Client: Which surface does this antibody Fv cover? Its target is a winged helix-turn-helix transcriptional regulator from a Candidatus Aenigmatarchaeota archaeon.

Target sequence: MIVDKKEIILKILREHPDGLTIQEISKLGKMSRITATIYIHELLGEGKVVERKIGAYRLLYLKEKYLESVKEKEIIEKIKEKIK

Starting design: VH: EVQLVESGGGLVKPGGSLRLSCAASGFTLYNYYLHWVRQTPEKRLEWVATIRARIDTTYFPDSVKGRFTISRDNAKNSLYLQMNSLRAEDTAVYYCARGPAGGVLGAFRGMEVWGQGTTVTVSS VL: DIVMTQTPLSLSVTPGQPASISCKSSQRVPEFLDLSLLNWYLQKPGQSPQLLIYYASFRASGVPDRFSGSGSGTDFTLKISRVEAEDVGVYYCMQSSFNYRTFGGGTKVEIK

Computed backbone of the complex, before any changes:
Amino acid sequence: MIVDKKEIILKILREHPDGLTIQEISKLGKMSRITATIYIHELLGEGKVVERKIGAYRLLYLKEKYLESVKEKEIIEKIKEKIK
Amino acid sequence: EVQLVESGGGLVKPGGSLRLSCAASGFTLYNYYLHWVRQTPEKRLEWVATIRARIDTTYFPDSVKGRFTISRDNAKNSLYLQMNSLRAEDTAVYYCARGPAGGVLGAFRGMEVWGQGTTVTVSS
Amino acid sequence: DIVMTQTPLSLSVTPGQPASISCKSSQRVPEFLDLSLLNWYLQKPGQSPQLLIYYASFRASGVPDRFSGSGSGTDFTLKISRVEAEDVGVYYCMQSSFNYRTFGGGTKVEIK
Repeated sequence: MIVDKKEIILKILREHPDGLTIQEISKLGKMSRITATIYIHELLGEGKVVERKIGAYRLLYLKEKYLESVKEKEIIEKIKEKIK
Repeated sequence: EVQLVESGGGLVKPGGSLRLSCAASGFTLYNYYLHWVRQTPEKRLEWVATIRARIDTTYFPDSVKGRFTISRDNAKNSLYLQMNSLRAEDTAVYYCARGPAGGVLGAFRGMEVWGQGTTVTVSS
Repeated sequence: DIVMTQTPLSLSVTPGQPASISCKSSQRVPEFLDLSLLNWYLQKPGQSPQLLIYYASFRASGVPDRFSGSGSGTDFTLKISRVEAEDVGVYYCMQSSFNYRTFGGGTKVEIK
């Protein structure tokens, strides 16, 4: 059975919505760092994955999970503005 | 009720080892960021370990890196801190703490649930 | 490493008066979605620390609205609009980057 490396990466990112480094993705997906980098760049170009720098680390997110966090931020900001 | 209870503190000589336990109730550890934070006799707070939600990735400050390890046992719903090569400056009250459940924003919301702490004294 | 410096080291306040605590970092505190990754904790006498503020300005659940946080970059402030007896304790800021966390040295708040 031929296993699609991009689908493996997408599944991993779905299970880890809080983001992963390329090294963590390669380890979980049992692929070389070079292979993971190639497919992650393709997924970035396809708009399925988002990369963000936090401190010294670059984290990869599934785009749908990242967009959920933008909505969550808006909700939290709305709650902050209200009196309990 | 969500609760964390530390145990395993005590008196140990420099160079010795000690394993701290943190029993969780009211939630499953697997889905949360988990931390150990210590408070020195001077009342300074120092972060000493984190284990990520849902994977085995761990982080440590340089002061304990290579000497301390953090792990969890999902079957026992317990978090552990293994401390080796202990030094006098490791003397502190050790707290376990839970961050929020995994998720993009939740990873950074801080330490929401704390145990009551267990005391470690490293002395000749 | 990011060093967090709090001032003052201690603060003696008449009940009902405001209090202000400063936290300054040696480097820019990391951000995510334009939210500074900075927390404030209170440790009351004989208790474990408790979370007051996250993302520099968001109150944790159950925290009274007399507590407010502000700031960005390297300079952050916690304000208590009217100090009450139950607010006595040590206040700590903490920066959280992806892979490490650093607490400030603490500010002790007492009632005059």

Consultant: VH covers the target's loop around D18 and G19 and the helix bearing E24 and L28. VL and CDR-H3 share the strands around I54 and Y61 and the helical stretch from Y66 to K80. These structures, and all effects on binding, are computed predictions, not laboratory measurements. Numbering is sequential along each chain; binder residues carry VH or VL, and unlabelled residues are the target's.

Client: The first step is VH L105K, in CDR-H3, where leucine rests against S69, E72 and K73. What happens?

Consultant: Predicted affinity is about the same, so the starting design remains the running best. Lysine only grazes E72. Elsewhere, VH R109 gains a salt bridge to E72 while some packing disappears, so gains and losses may cancel.

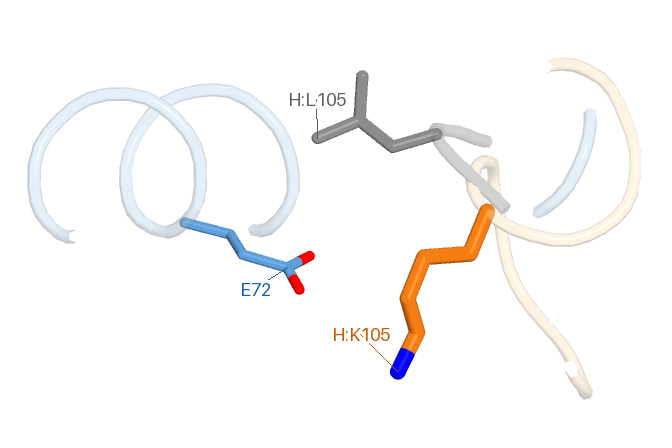
VH L105K near E72, with the old binder laid onto the new pose, the old side chain gray, the new one orange and target residues blue. Here and below, any dashes link polar atoms that lie close in one sampled model; the text follows the consensus of the predictions, so the two can differ.

Client: What about VH Y33N? That CDR-H1 tyrosine lies against D18 and hydrogen bonds to it.

Consultant: There is little change in predicted affinity, and the edit is dropped. Asparagine hardly reaches D18, but VH A107 now meets that residue, perhaps compensating.

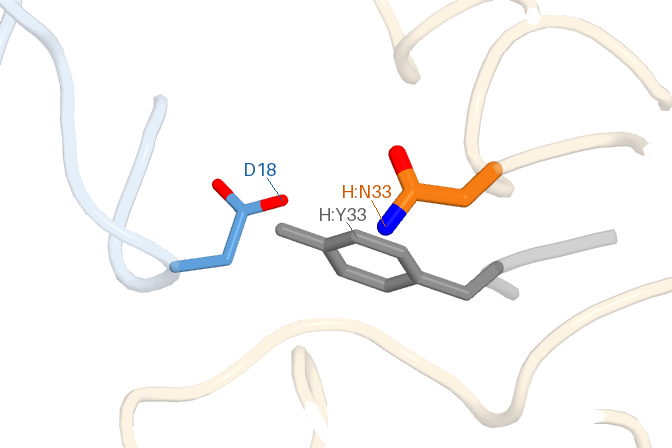
VH Y33N beside the target's D18.

Client: VH G103T replaces a CDR-H3 glycine that brushes P17 and D18. How does it fare?

Consultant: Predicted affinity increases, making this the running best. Threonine has no steady target contact, but VH R54 gains a backbone hydrogen bond with H16, and framework residue VL D65 meets I83, while VL loses packing against V70 and K80. The benefit may be indirect, through the loop's shape.

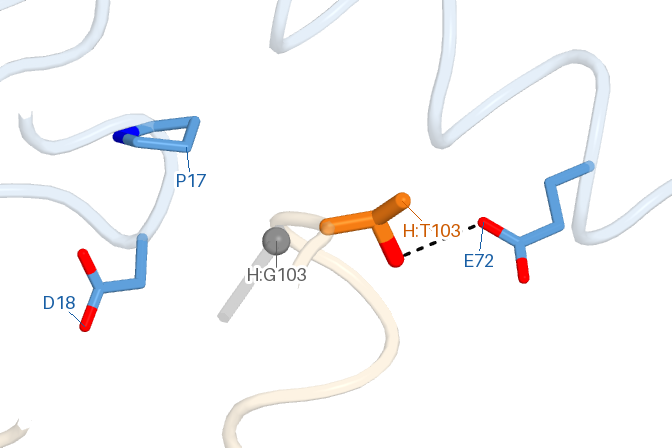
VH G103T with the target's P17, D18 and E72.

Client: And VH Y59L, in CDR-H2, where tyrosine makes glancing contact with E24 and Y57?

Consultant: This edit increases predicted affinity and joins the running best. Leucine has no lasting contact with the target. VL F98 picks up T21, and VL N99 loses a hydrogen bond to Y57. These shifts do not clearly explain the gain.

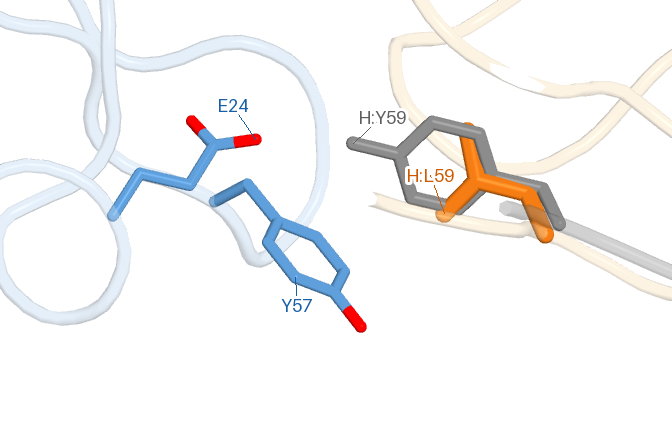
VH Y59L alongside the target's E24 and Y57.

Client: In the same loop, VH I55 sits against E24 and L28. What does VH I55H do?

Consultant: Predicted affinity decreases, so isoleucine stays. Histidine contacts H16 and L28, but both this position and VH R52 lose their packing against E24, and extra VL contacts do not make up for it. A branched aliphatic side chain probably fits this helix better than a polar ring.

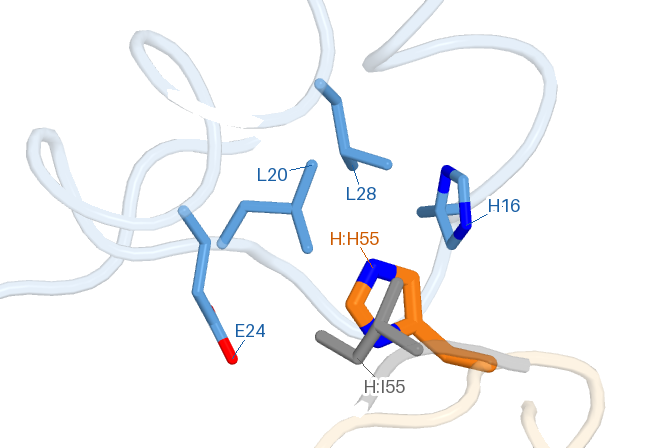
VH I55H among the target's H16, L20, E24 and L28.

Client: VH T103R puts arginine where threonine now only skims P17 and D18. What follows?

Consultant: Predicted affinity holds roughly level, and threonine is retained. Arginine skims the same pair without forming a salt bridge to D18, which suggests its charge goes unused.

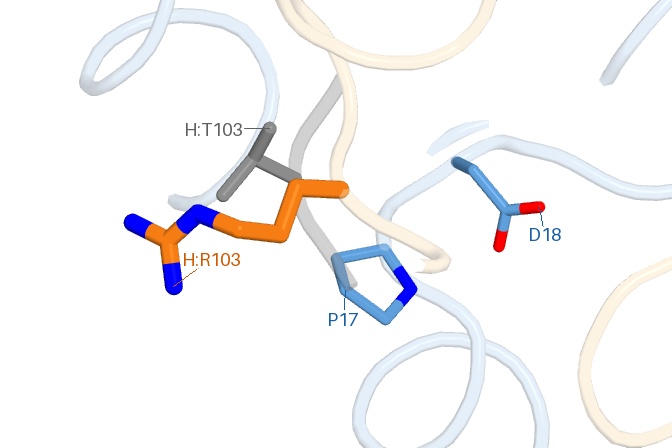
VH T103R near the target's P17 and D18.

Client: Its neighbour VH V104 nestles against Y61, K65, Y66 and S69. How does VH V104I compare?

Consultant: It leaves predicted affinity essentially unchanged and is not kept. Isoleucine holds Y61, Y66 and S69 but gives up K65, while VL L33 regains V70. The extra bulk seems tolerated without being useful.

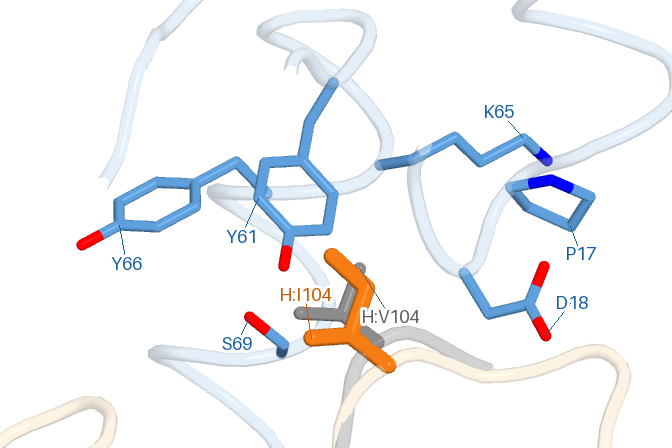
VH V104I with the target's P17, D18, Y61, K65, Y66 and S69.

Client: VH R52, in CDR-H2, lies along E24, forms a salt bridge with it and hydrogen bonds to the G19 backbone. What comes of VH R52E?

Consultant: Predicted affinity decreases sharply, and the edit is discarded. The binder can no longer be placed reliably, so its new contacts are unknown. Glutamate would probably repel E24 and nearby D18, and it cannot donate arginine's hydrogen bond.

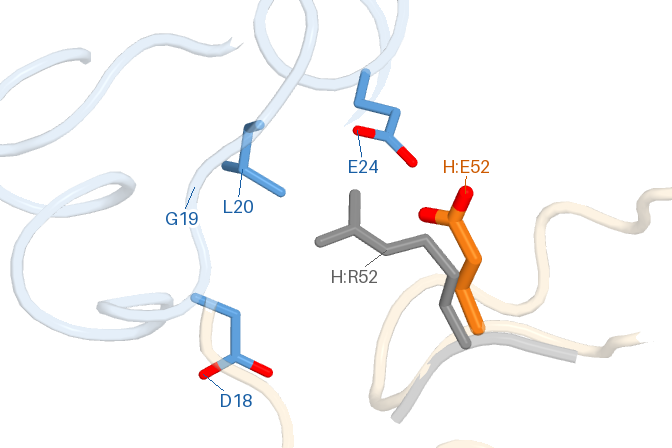
VH R52E laid onto the earlier design's pose, with the target's D18, G19, L20 and E24.

Client: What of VH A101G, in CDR-H3, where alanine just reaches D18?

Consultant: Predicted affinity hardly moves, so alanine remains. Glycine has the same marginal contact, suggesting that the methyl group contributes little.

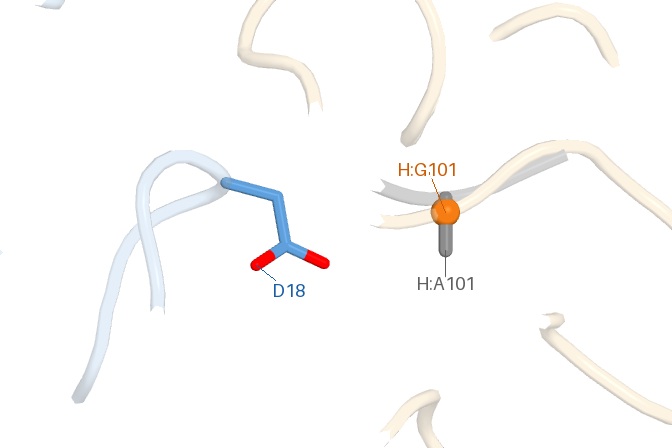
VH A101G next to the target's D18.

Client: VH T103S trims the threonine at the fringe of P17 and D18. Does that matter?

Consultant: Predicted affinity stays comparable, and the running best stands. Serine lightly touches P17, D18 and E72, and VH V104 loses Y66. Threonine's branching appears dispensable.

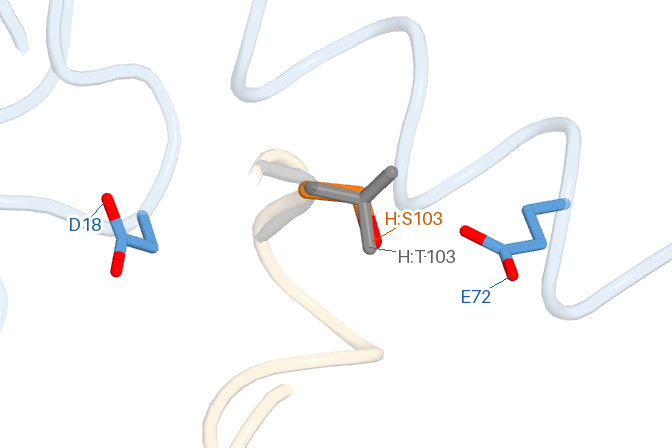
VH T103S with the target's D18 and E72.

Client: VH R52I exchanges the arginine that holds G19 and E24 for a hydrophobic residue. What is the result?

Consultant: A large decrease in predicted affinity, so arginine stays. No dependable pose emerges. Isoleucine brings no negative charge, so losing arginine's reach and polar bonds is probably damaging even without repulsion.

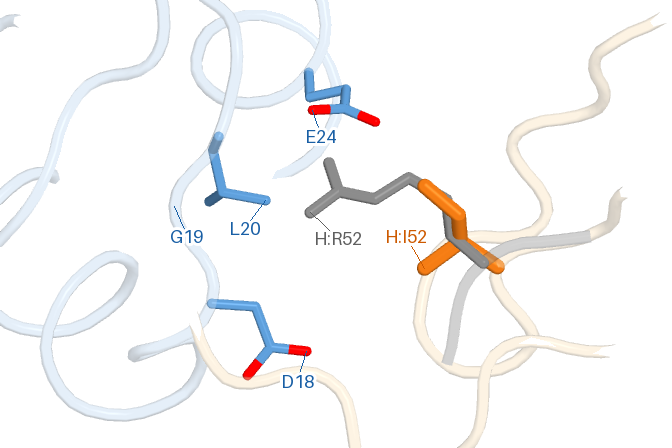
VH R52I overlaid on the earlier design's pose, near the target's D18, G19, L20 and E24.

Client: How about VH T103N, at the threonine that grazes P17 and D18?

Consultant: No real shift in predicted affinity results, and the edit is left behind. Asparagine grazes the same residues. Threonine, arginine, serine and asparagine all fare alike, so the earlier gain may come from replacing flexible glycine rather than from any particular side chain.

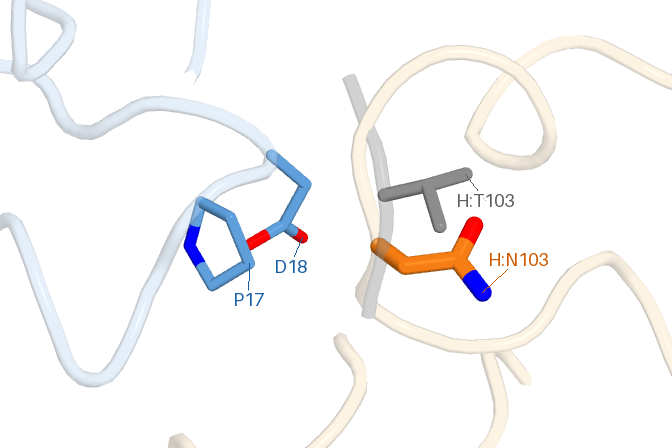
VH T103N beside the target's P17 and D18.

Client: VH R52Y places a tyrosine where arginine bonds to G19 and E24. How does that step go?

Consultant: Predicted affinity decreases steeply, and the running best is unchanged. The modelled placement is too uncertain to give contacts. Acidic, aliphatic and aromatic replacements all do badly, which points to a need for arginine's positive charge and hydrogen bonding geometry.

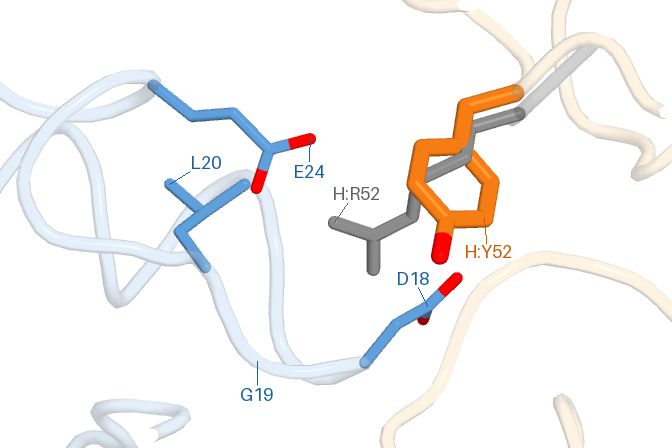
VH R52Y superposed on the earlier design's pose, with the target's D18, G19, L20 and E24.

Client: In CDR-L1, VL L35 leans on K73. What happens with VL L35G?

Consultant: The edit decreases predicted affinity and is set aside. Glycine scarcely meets K73, and although VL L33 now packs there, VH R52 loses its packing against E24. Leucine likely covers the hydrocarbon part of the lysine, and glycine may also loosen the loop.

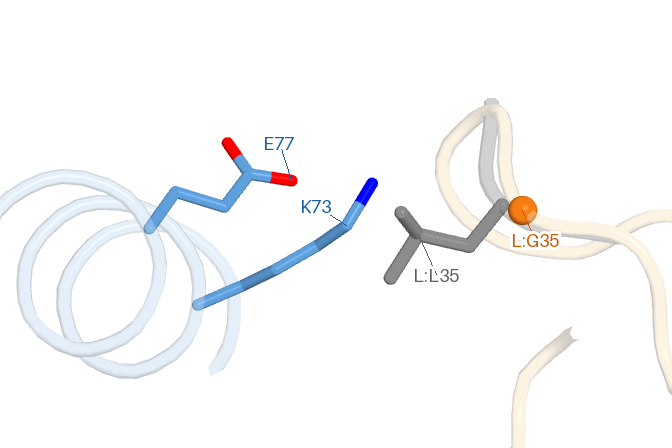
VL L35G near the target's K73 and E77.

Client: VL F58I changes a CDR-L2 phenylalanine lying across I76 and E77. What is the effect?

Consultant: Predicted affinity is much as before, so phenylalanine is kept. Isoleucine retains I76 but not E77. A hydrophobic contact with I76 may be enough, with no need for a ring.

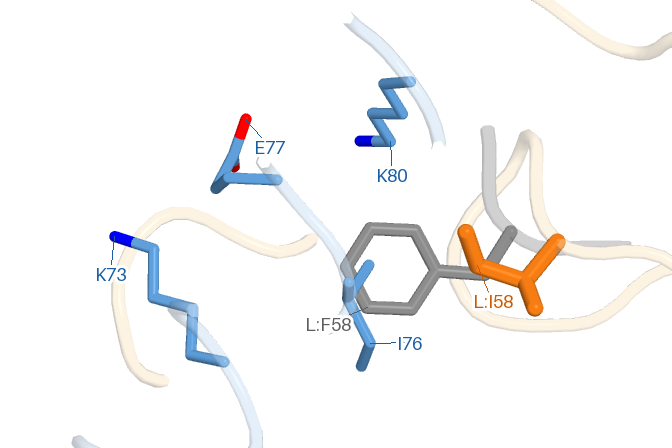
VL F58I with the target's K73, I76, E77 and K80.

Client: And VH V104P, at the CDR-H3 valine that contacts Y61, K65, Y66 and S69?

Consultant: Here predicted affinity increases, and proline enters the running best. It keeps Y61, K65 and S69 and trades Y66 for P17. VH L105 gains a backbone hydrogen bond with S69, VL P30 meets G55 and VL L33 regains V70, while VL F32 loses the target's R52. Proline may hold the loop in a favorable shape, which isoleucine would not. The P17 contact and S69 bond also appear with VH T103R without benefit, so they alone do not explain the gain.

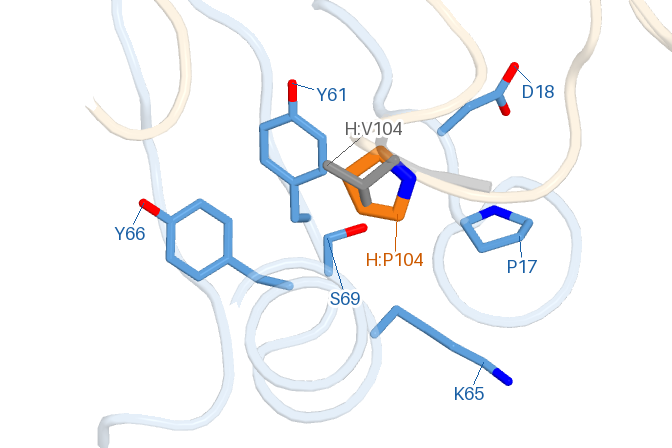
VH V104P among the target's P17, D18, Y61, K65, Y66 and S69.

Client: Which design is best overall?

Consultant: The one carrying VH G103T, VH Y59L and VH V104P. Its predicted affinity increases greatly over the start, and its interface is modelled with confidence.

Final design: VH: EVQLVESGGGLVKPGGSLRLSCAASGFTLYNYYLHWVRQTPEKRLEWVATIRARIDTTLFPDSVKGRFTISRDNAKNSLYLQMNSLRAEDTAVYYCARGPAGTPLGAFRGMEVWGQGTTVTVSS VL: DIVMTQTPLSLSVTPGQPASISCKSSQRVPEFLDLSLLNWYLQKPGQSPQLLIYYASFRASGVPDRFSGSGSGTDFTLKISRVEAEDVGVYYCMQSSFNYRTFGGGTKVEIK

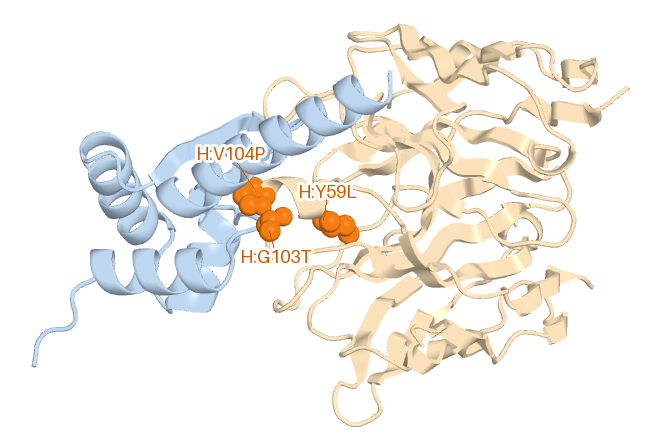
The whole final complex, with the target pale blue, the binder pale orange and side chains that differ from the start as orange spheres.

Client: So what does this target want from a binder?

Consultant: Above all, the predictions favor arginine at VH 52, pairing with E24 and the G19 backbone. They also favor aliphatic side chains at VH 55, against E24 and L28, and at VL 35, against K73. In CDR-H3 they prefer proline at VH 104 and something other than glycine at VH 103, possibly to steady the loop. Leucine is preferred to tyrosine at VH 59, for unclear reasons.

The aromatic residues VH F108, VL F32 and VL F98 cover the target's strands, though no edit tests their importance. VH 33, VH 101, VH 105 and VL 58 each tolerate the one replacement tried, and adding positive charge at VH 103 or VH 105 brings no predicted gain. The predictions argue against histidine at VH 55, glycine at VL 35 and, most strongly, giving up VH R52.